How does a small protein hold on to a surface that is largely greasy but interrupted by charges? This site on an ArsR family transcriptional regulator from Zetaproteobacteria mixes leucines, a valine and a phenylalanine with acidic and basic side chains. A binder has to cover the hydrocarbon without stranding those charges away from water.

Target sequence: MELLHLFKGLADPVRLRITHLLSQRDELCVCHLTDALSLPQSTVSRHLNTLRSSGLVQAERRGKWVYYCMAHANAHVDVLSALIRQSAIADEELQQDLENLNESIC

The starting design is an 81-residue minibinder that meets the site with two helices.

Starting sequence: SLSFIELLTKLFSFLAKIYEAYKNNDDDDDDDDDKFEITLESLEFIMKFLEELASNNTDKKKLEKVVELFEEFPEEISKKQ

Here is the predicted structure of the unmutated complex.
Amino acid sequence: MELLHLFKGLADPVRLRITHLLSQRDELCVCHLTDALSLPQSTVSRHLNTLRSSGLVQAERRGKWVYYCMAHANAHVDVLSALIRQSAIADEELQQDLENLNESIC
Amino acid sequence: SLSFIELLTKLFSFLAKIYEAYKNNDDDDDDDDDKFEITLESLEFIMKFLEELASNNTDKKKLEKVVELFEEFPEEISKKQ
Repeated sequence: MELLHLFKGLADPVRLRITHLLSQRDELCVCHLTDALSLPQSTVSRHLNTLRSSGLVQAERRGKWVYYCMAHANAHVDVLSALIRQSAIADEELQQDLENLNESIC
Repeated sequence: SLSFIELLTKLFSFLAKIYEAYKNNDDDDDDDDDKFEITLESLEFIMKFLEELASNNTDKKKLEKVVELFEEFPEEISKKQ
């Protein structure tokens, strides 16, 4: 396990917001993430590639769509995910992202 | 005041910088007196600390204090380098 790569992957506010949303769902596609975060798809996709390279997230293609999830097989990822979820409870921006996700139509 | 997003970003940036600094200094195999190394035990301690933060309904004030301590720690590293 290379904790350095995980810490680097989380050392960005946009990647924290993405990771938070993925920690709240079993999986998400890029369009839901772009809607929730109000960011361009190219920006979200770039950060997802960084998160995947860090070992924080995994991707699966299903037809036209690519779905992302937290890398649950790694116990360090589970701890980091839990920390982010607990911190989000009292954070207005992270809660707003989650509310926007719940309203996303794609 | 800083949001949780800002505090967590700073925390993870500090942890990454600490590991990177130790990794760059690990190539010297003769003298560890003036350097410190990340051991497996230190990594387990850091992850256990993060797990305890997650389990105790993370308090923003506690996280702020941890970040403040880490900000002082990099200054000591800079003086050494």

All structures here are predictions, and every verdict on binding comes from scoring a modelled interface, with nothing measured. Mutations are always in the binder, and each variant is made from the running best and compared with it.

## Variant 1

Binder L15, in helix 1, rests against target F7. What happens when L15I moves the side chain's branch closer to the backbone?

Result: Predicted binding is essentially unchanged, so the starting design remains the running best. I15 still meets target F7, with some reshuffling of contacts elsewhere, suggesting that either aliphatic shape suits this ring.

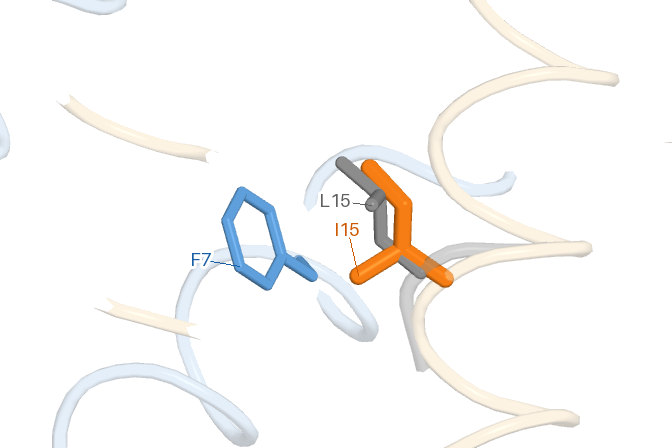
L15I beside target F7, with the old side chain in gray, the new one in orange and the target in blue. Dashes in these pictures mark polar contacts in a single prediction; the discussion ignores those that don't recur across predictions.

## Variant 2

Binder A16 touches target F7 and K8, binder E20 forms a salt bridge with that lysine, and A54 in helix 2 meets target A82 and L83. How do A16F, E20S and A54T fare together?

Result: Computed binding goes down sharply. F16 lies against target L4 and K8, T54 keeps the alanine's partners, and S20 only grazes target L4. The lost salt bridge is a plausible cost, though added bulk at either alanine may contribute.

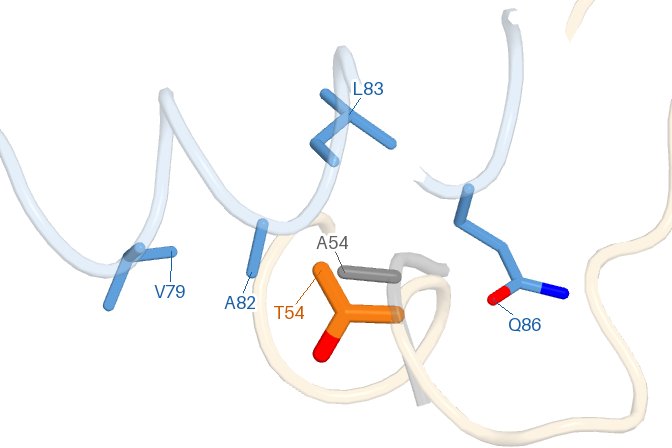
A54T with target V79, A82, L83 and Q86.

## Variant 3

Binder F4 contacts target S87, A90 and D91, with a backbone hydrogen bond to the last. Binder L15 meets target F7, E51 meets target V79, and A54 meets target A82 and L83. What follows from F4L, L15H, E51D and A54P?

Result: The variant is strongly disfavored by the calculation, which finds no reliable placement for it. Proline may disturb helix 2, and histidine makes a greasy contact more polar, but neither effect is isolated.

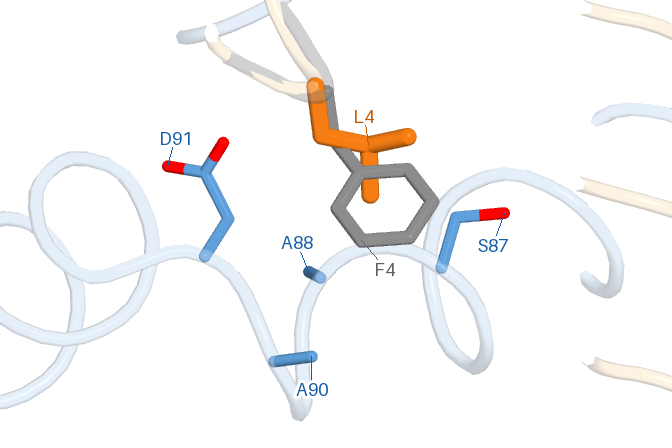
F4L with target S87, A90 and D91.

## Variant 4

Binder S13 brushes target A11, while A16 sits against target F7 and K8, and A54 against target A82 and L83. What do S13A, A16I and A54E do?

Result: Predicted binding is greatly reduced, and the modelled complex is too uncertain to read contacts from. One possibility is that the alanines occupy close quarters, poorly suited to a branched or charged replacement.

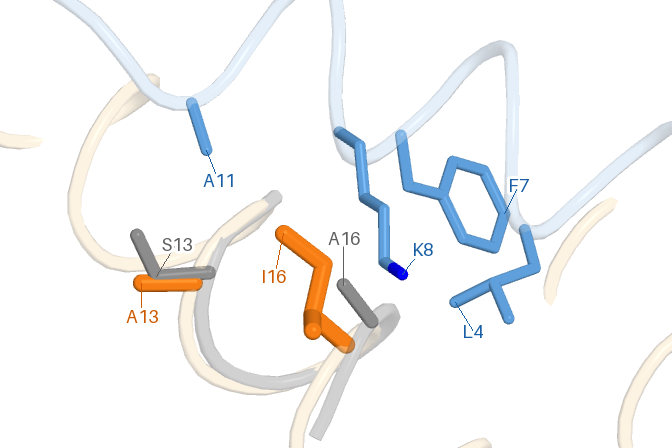
A16I and S13A with target L4, F7, K8 and A11.

## Variant 5

Binder L15 leans on target F7, whereas L53 in helix 2 and N57 in the following loop only skim target L83 and Q86, respectively. Where do L15A, L53D and N57H lead?

Result: This variant is far inferior by the score. A15 still reaches target F7 and binder T9 gains target P13, but D53 and H57 make no consistent contact. Giving up both leucines probably removes hydrophobic packing, perhaps within the binder too.

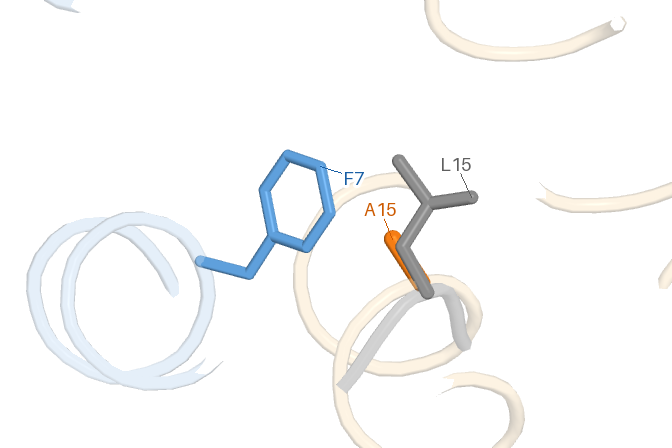
L15A beside target F7.

## Variant 6

In helix 1, binder T9 lies against target A11 and D12, and F4 against target S87, A90 and D91. Binder L53 just reaches target L83. What is the effect of F4L, T9F and L53A?

Result: Computed binding drops steeply, and no dependable arrangement emerges. A phenyl ring may be too large for the threonine's place, although the other mutations could share the blame.

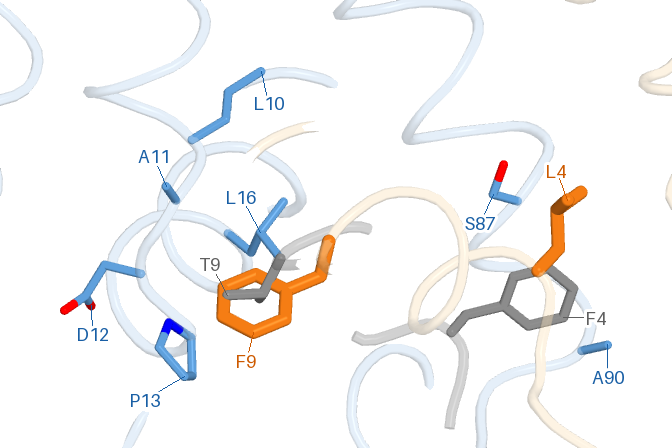
T9F and F4L with target A11, D12, P13, L16, S87 and A90.

## Variant 7

Binder F12 nestles among target F7, L10, A11, L16 and L80. Its neighbour S13 grazes target A11, and binder A54 touches target A82 and L83. How does the design respond to F12I, S13M and A54L?

Result: The calculation heavily disfavors the set and cannot place the binder with confidence. Isoleucine is hydrophobic, but it may fail to fill the space that a broad, flat ring occupies. The enlargements at 13 and 54 are also suspects.

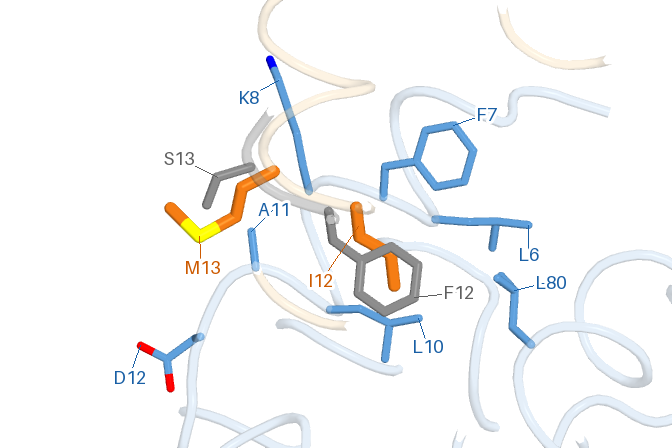
F12I and S13M, laid onto the earlier design's pose, with target F7, L10, A11 and L80.

## Variant 8

Binder E20 pairs with target K8, while in helix 2, L50 meets target F7 and A54 meets target A82 and L83. What comes of E20N, L50M and A54M?

Result: Predicted binding is much reduced, with no trustworthy model of the complex. Neutral asparagine cannot keep the salt bridge, and flexible methionines may fit less well than the residues they replace.

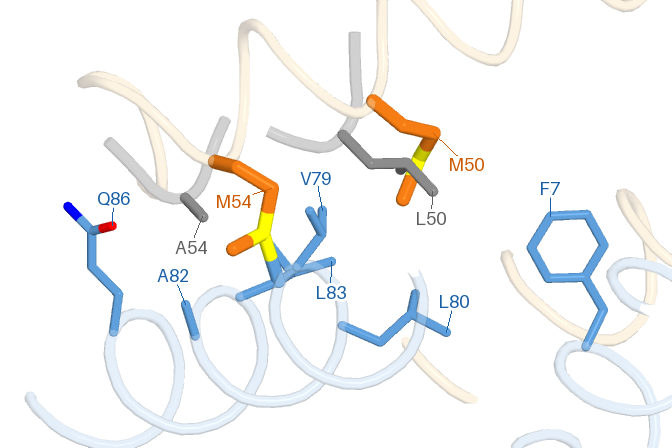
A54M and L50M with target F7, V79, A82 and L83.

## Variant 9

Binder L8 touches target L16 and L83, F12 sits in the hydrophobic cluster around target L10, and L50 touches target F7. What should we expect of L8K, F12L and L50E?

Result: By the score, the variant is far inferior, and its position on the target is unresolved. Burying charges against hydrocarbon costs them their hydration, a likely penalty here alongside the loss of the ring at 12.

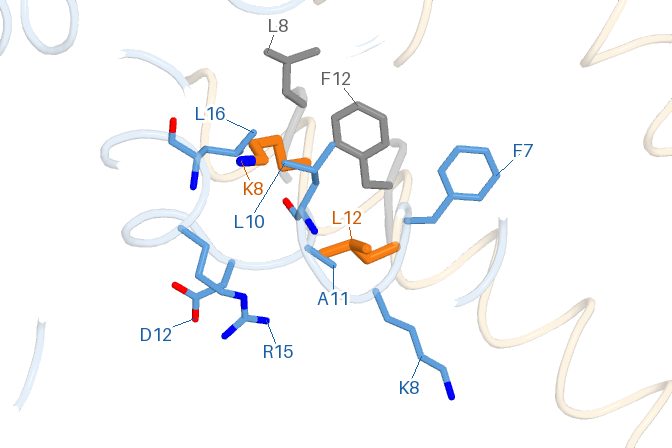
F12L and L8K, laid onto the earlier design's pose, with target F7, L10, A11 and L16.

## Variant 10

Binder L15 and A16 both touch target F7, with A16 also reaching target K8. Binder A54 faces target A82 and L83. How do L15G, A16G and A54R play out?

Result: Computed binding goes down a long way. The glycines scarcely reach the target, and R54 lies against target V79 and A82 but no longer L83. Adjacent glycines remove packing surface and probably loosen helix 1.

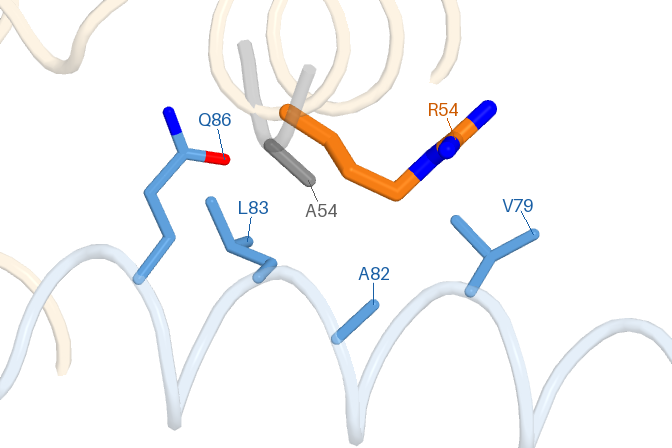
A54R with target V79, A82, L83 and Q86.

## Variant 11

Binder I5 contacts target P13, R17, E93 and L94, and F12 occupies the cluster around target L10. In helix 2, L43 meets target L3 and L53 skims target L83. What do I5V, F12Y, L43V and L53I add up to?

Result: The combination is strongly disfavored by the calculation and has no reliable bound arrangement. Tyrosine's hydroxyl may be unwelcome among nonpolar neighbours, though this is not tested alone. The starting design is still the running best.

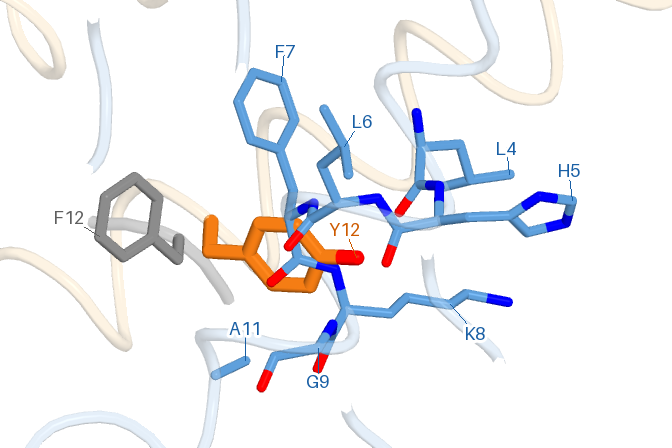
F12Y, laid onto the earlier design's pose, with target L4, F7, K8 and A11.

## Variant 12

Binder Y19, in helix 1, lies over target L3, L4 and F7. What happens with Y19L alone?

Result: Predicted binding is improved, and this variant becomes the running best. L19 keeps the tyrosine's partners and also reaches target M1. The gain belongs to this mutation, probably because a compact, wholly nonpolar side chain fits this greasy patch better than a phenol does.

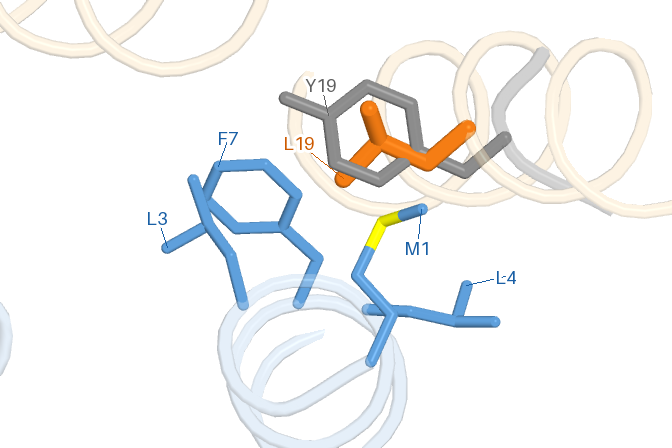
Y19L with target M1, L3, L4 and F7.

## Variant 13

Binder I5 sits among target P13, R17, E93 and L94. Binder E20 now touches target L4 as well as pairing with target K8, and binder L50 meets target F7. Where do I5P, E20N and L50Y take the design?

Result: Computed binding falls far below that of the running best, and the binder's placement is uncertain. Proline in helix 1, a neutral residue at 20 and a bulky phenol at 50 could each be responsible.

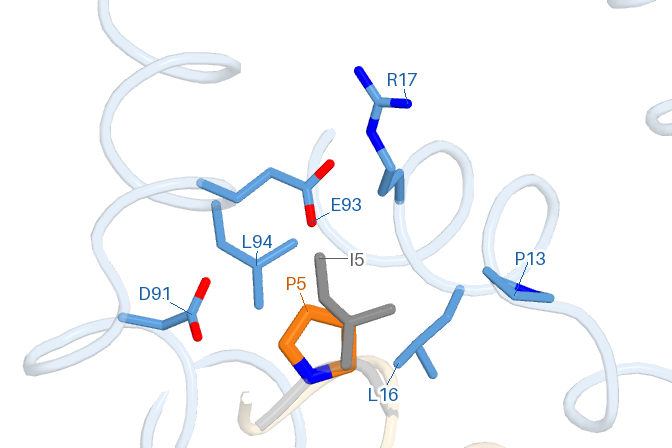
I5P with target P13, R17, E93 and L94.

## Variant 14

Binder F4 covers target S87, A90 and D91. Binder L43 now only brushes target L3, and loop residue N56 has no regular partner. What is the effect of F4M, L43A and N56G?

Result: Predicted binding is about the same, so the mutations are not kept. M4 retains target S87 and D91 but loses target A90 and the backbone hydrogen bond. A43 grazes target L3, and G56 grazes target Q86. Apparently neither the ring at 4 nor the leucine at 43 is essential.

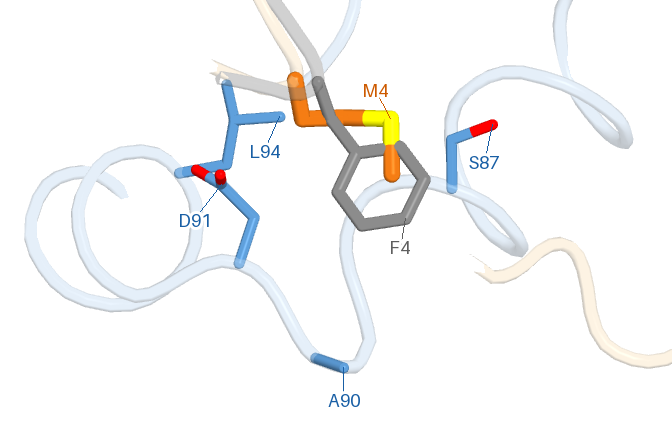
F4M with target S87, A90, D91 and L94.

## Variant 15

Binder F4 again starts against target S87, A90 and D91, and E51 against target V79. Binder L40, in helix 2, and N56 make no lasting target contact. How do F4I, L40D, E51A and N56G fare?

Result: The variant is favored by the calculation, and all its mutations enter the running best. I4 preserves the phenylalanine's contacts and backbone hydrogen bond, A51 still meets target V79, G56 skims target Q86, and D40 has no steady partner. Binder M47 gains target F7 and L80, while L8 loses target L83. Helix 2 may be seated better, but no single mutation can take the credit.

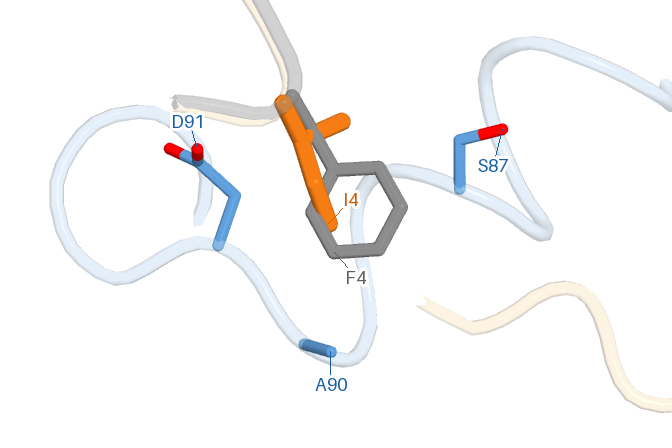
F4I with target S87, A90 and D91.

## Variant 16

Binder I5 spans target P13, R17, E93 and L94. What happens when I5A trims it to a methyl group?

Result: Computed binding holds roughly level, and the running best keeps isoleucine. A5 retains only target L94 of those partners and makes a backbone hydrogen bond to target D91. Binder L8 and L50 pick up target L83, so small adjustments elsewhere may offset the loss. A residue with many neighbours can still be dispensable.

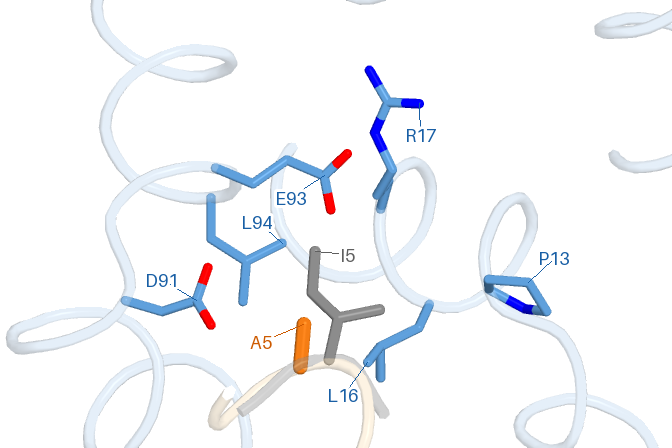
I5A with target P13, R17, D91, E93 and L94.

## Variant 17

Binder T9 touches target A11 and D12, L43 touches target L3, and loop residue T58 lies against target Q86 and S87. What follows from T9V, L43S and T58V?

Result: Computed binding goes up, making this the running best. V9 adds target P13 and L16, V58 keeps the threonine's partners, and S43 only grazes target L3. Binder G56 gains a backbone hydrogen bond to target Q86, while A16 loses target F7 and K8. Exchanging a hydroxyl for a methyl at 9 plausibly suits its nonpolar neighbours, though the gain belongs to the set.

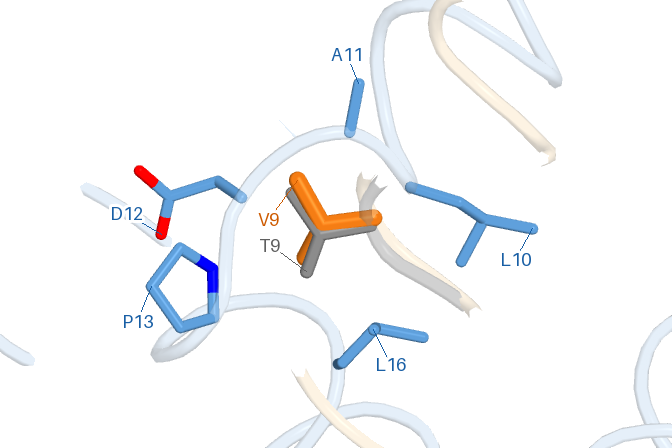
T9V with target A11, D12, P13 and L16.

## Variant 18

Binder K23, in helix 1, makes only glancing contact with target M1. What does K23L do?

Result: Predicted binding is effectively unchanged, and lysine stays. L23 does settle against target M1, but a contact at the possibly mobile end of a chain may be worth little.

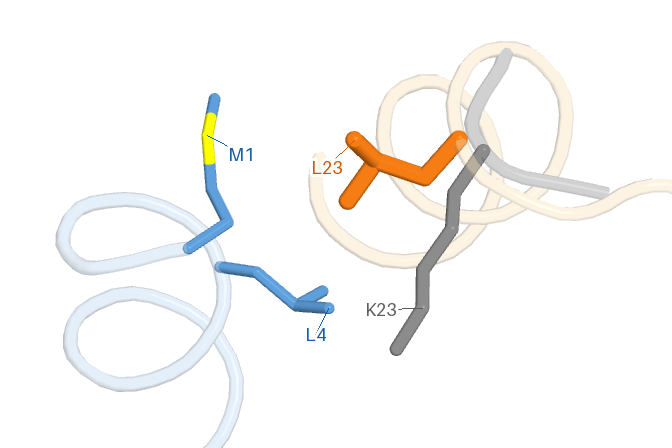
K23L with target M1 and L4.

## Variant 19

Binder I5 meets target P13, R17, E93 and L94. In helix 2, T39 touches target M1, and M47 reaches target L3, F7, H76, V79 and L80. How do I5W, T39I and M47S compare with the running best?

Result: The variant is far inferior by the score and is set aside. W5 packs broadly and hydrogen bonds to target D91 and E93, but I39 hardly reaches target M1, and S47 has only a hydrogen bond to target H76. Losing methionine's hydrophobic packing is a likely cause, although binder F12 also loses target A11 and G56 loses its bond to target Q86.

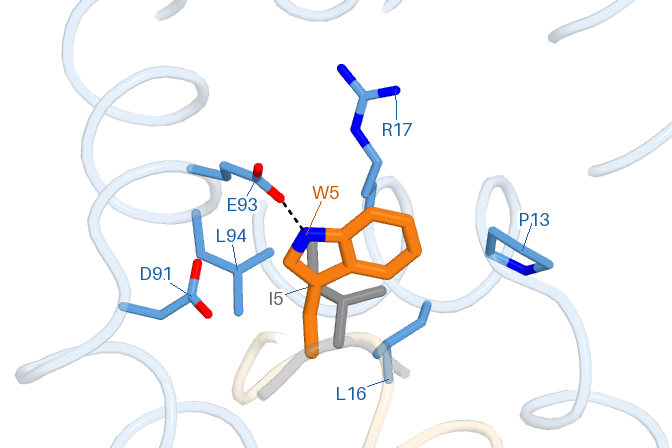
I5W with target P13, L16, D91, E93 and L94.

## The overall best

Variant 17 is the overall best, far superior to the start by the score and with a confidently predicted interface. It carries F4I, T9V, Y19L, L40D, L43S, E51A, N56G and T58V.

Final sequence: SLSIIELLVKLFSFLAKILEAYKNNDDDDDDDDDKFEITDESSEFIMKFLAELASGNVDKKKLEKVVELFEEFPEEISKKQ

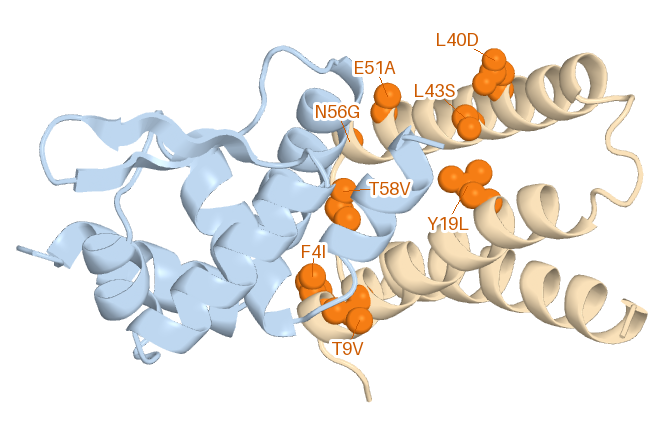
The final complex, with the target in pale blue, the binder in pale orange and the side chains that differ from the start as orange spheres.

What, then, does this target want? The predictions favor a continuous hydrophobic face across both binder helices. Binder F12 sits at its centre, and L15, L19, I46, M47 and L50 join it around target F7. The cleanest evidence is for leucine over tyrosine at 19, and for either leucine or isoleucine at 15. Binder L8 and V9 extend the face to target L16, while I4 covers target S87, A90 and D91.

At the margins, the favored design keeps binder E20 paired with target K8, has small alanines at 51 and 54 against target V79, A82 and L83, and brings loop residues G56 and V58 to target Q86. Binder positions 5 and 43 tolerate smaller side chains, and a leucine at 23 brings no clear predicted gain.

The predictions argue against charges on the hydrophobic face, proline or glycine within the helices, larger residues at binder positions 16 and 54, and giving up F12, E20 or M47. Each of these warnings comes from variants with several mutations, so the cost of any one change remains an inference.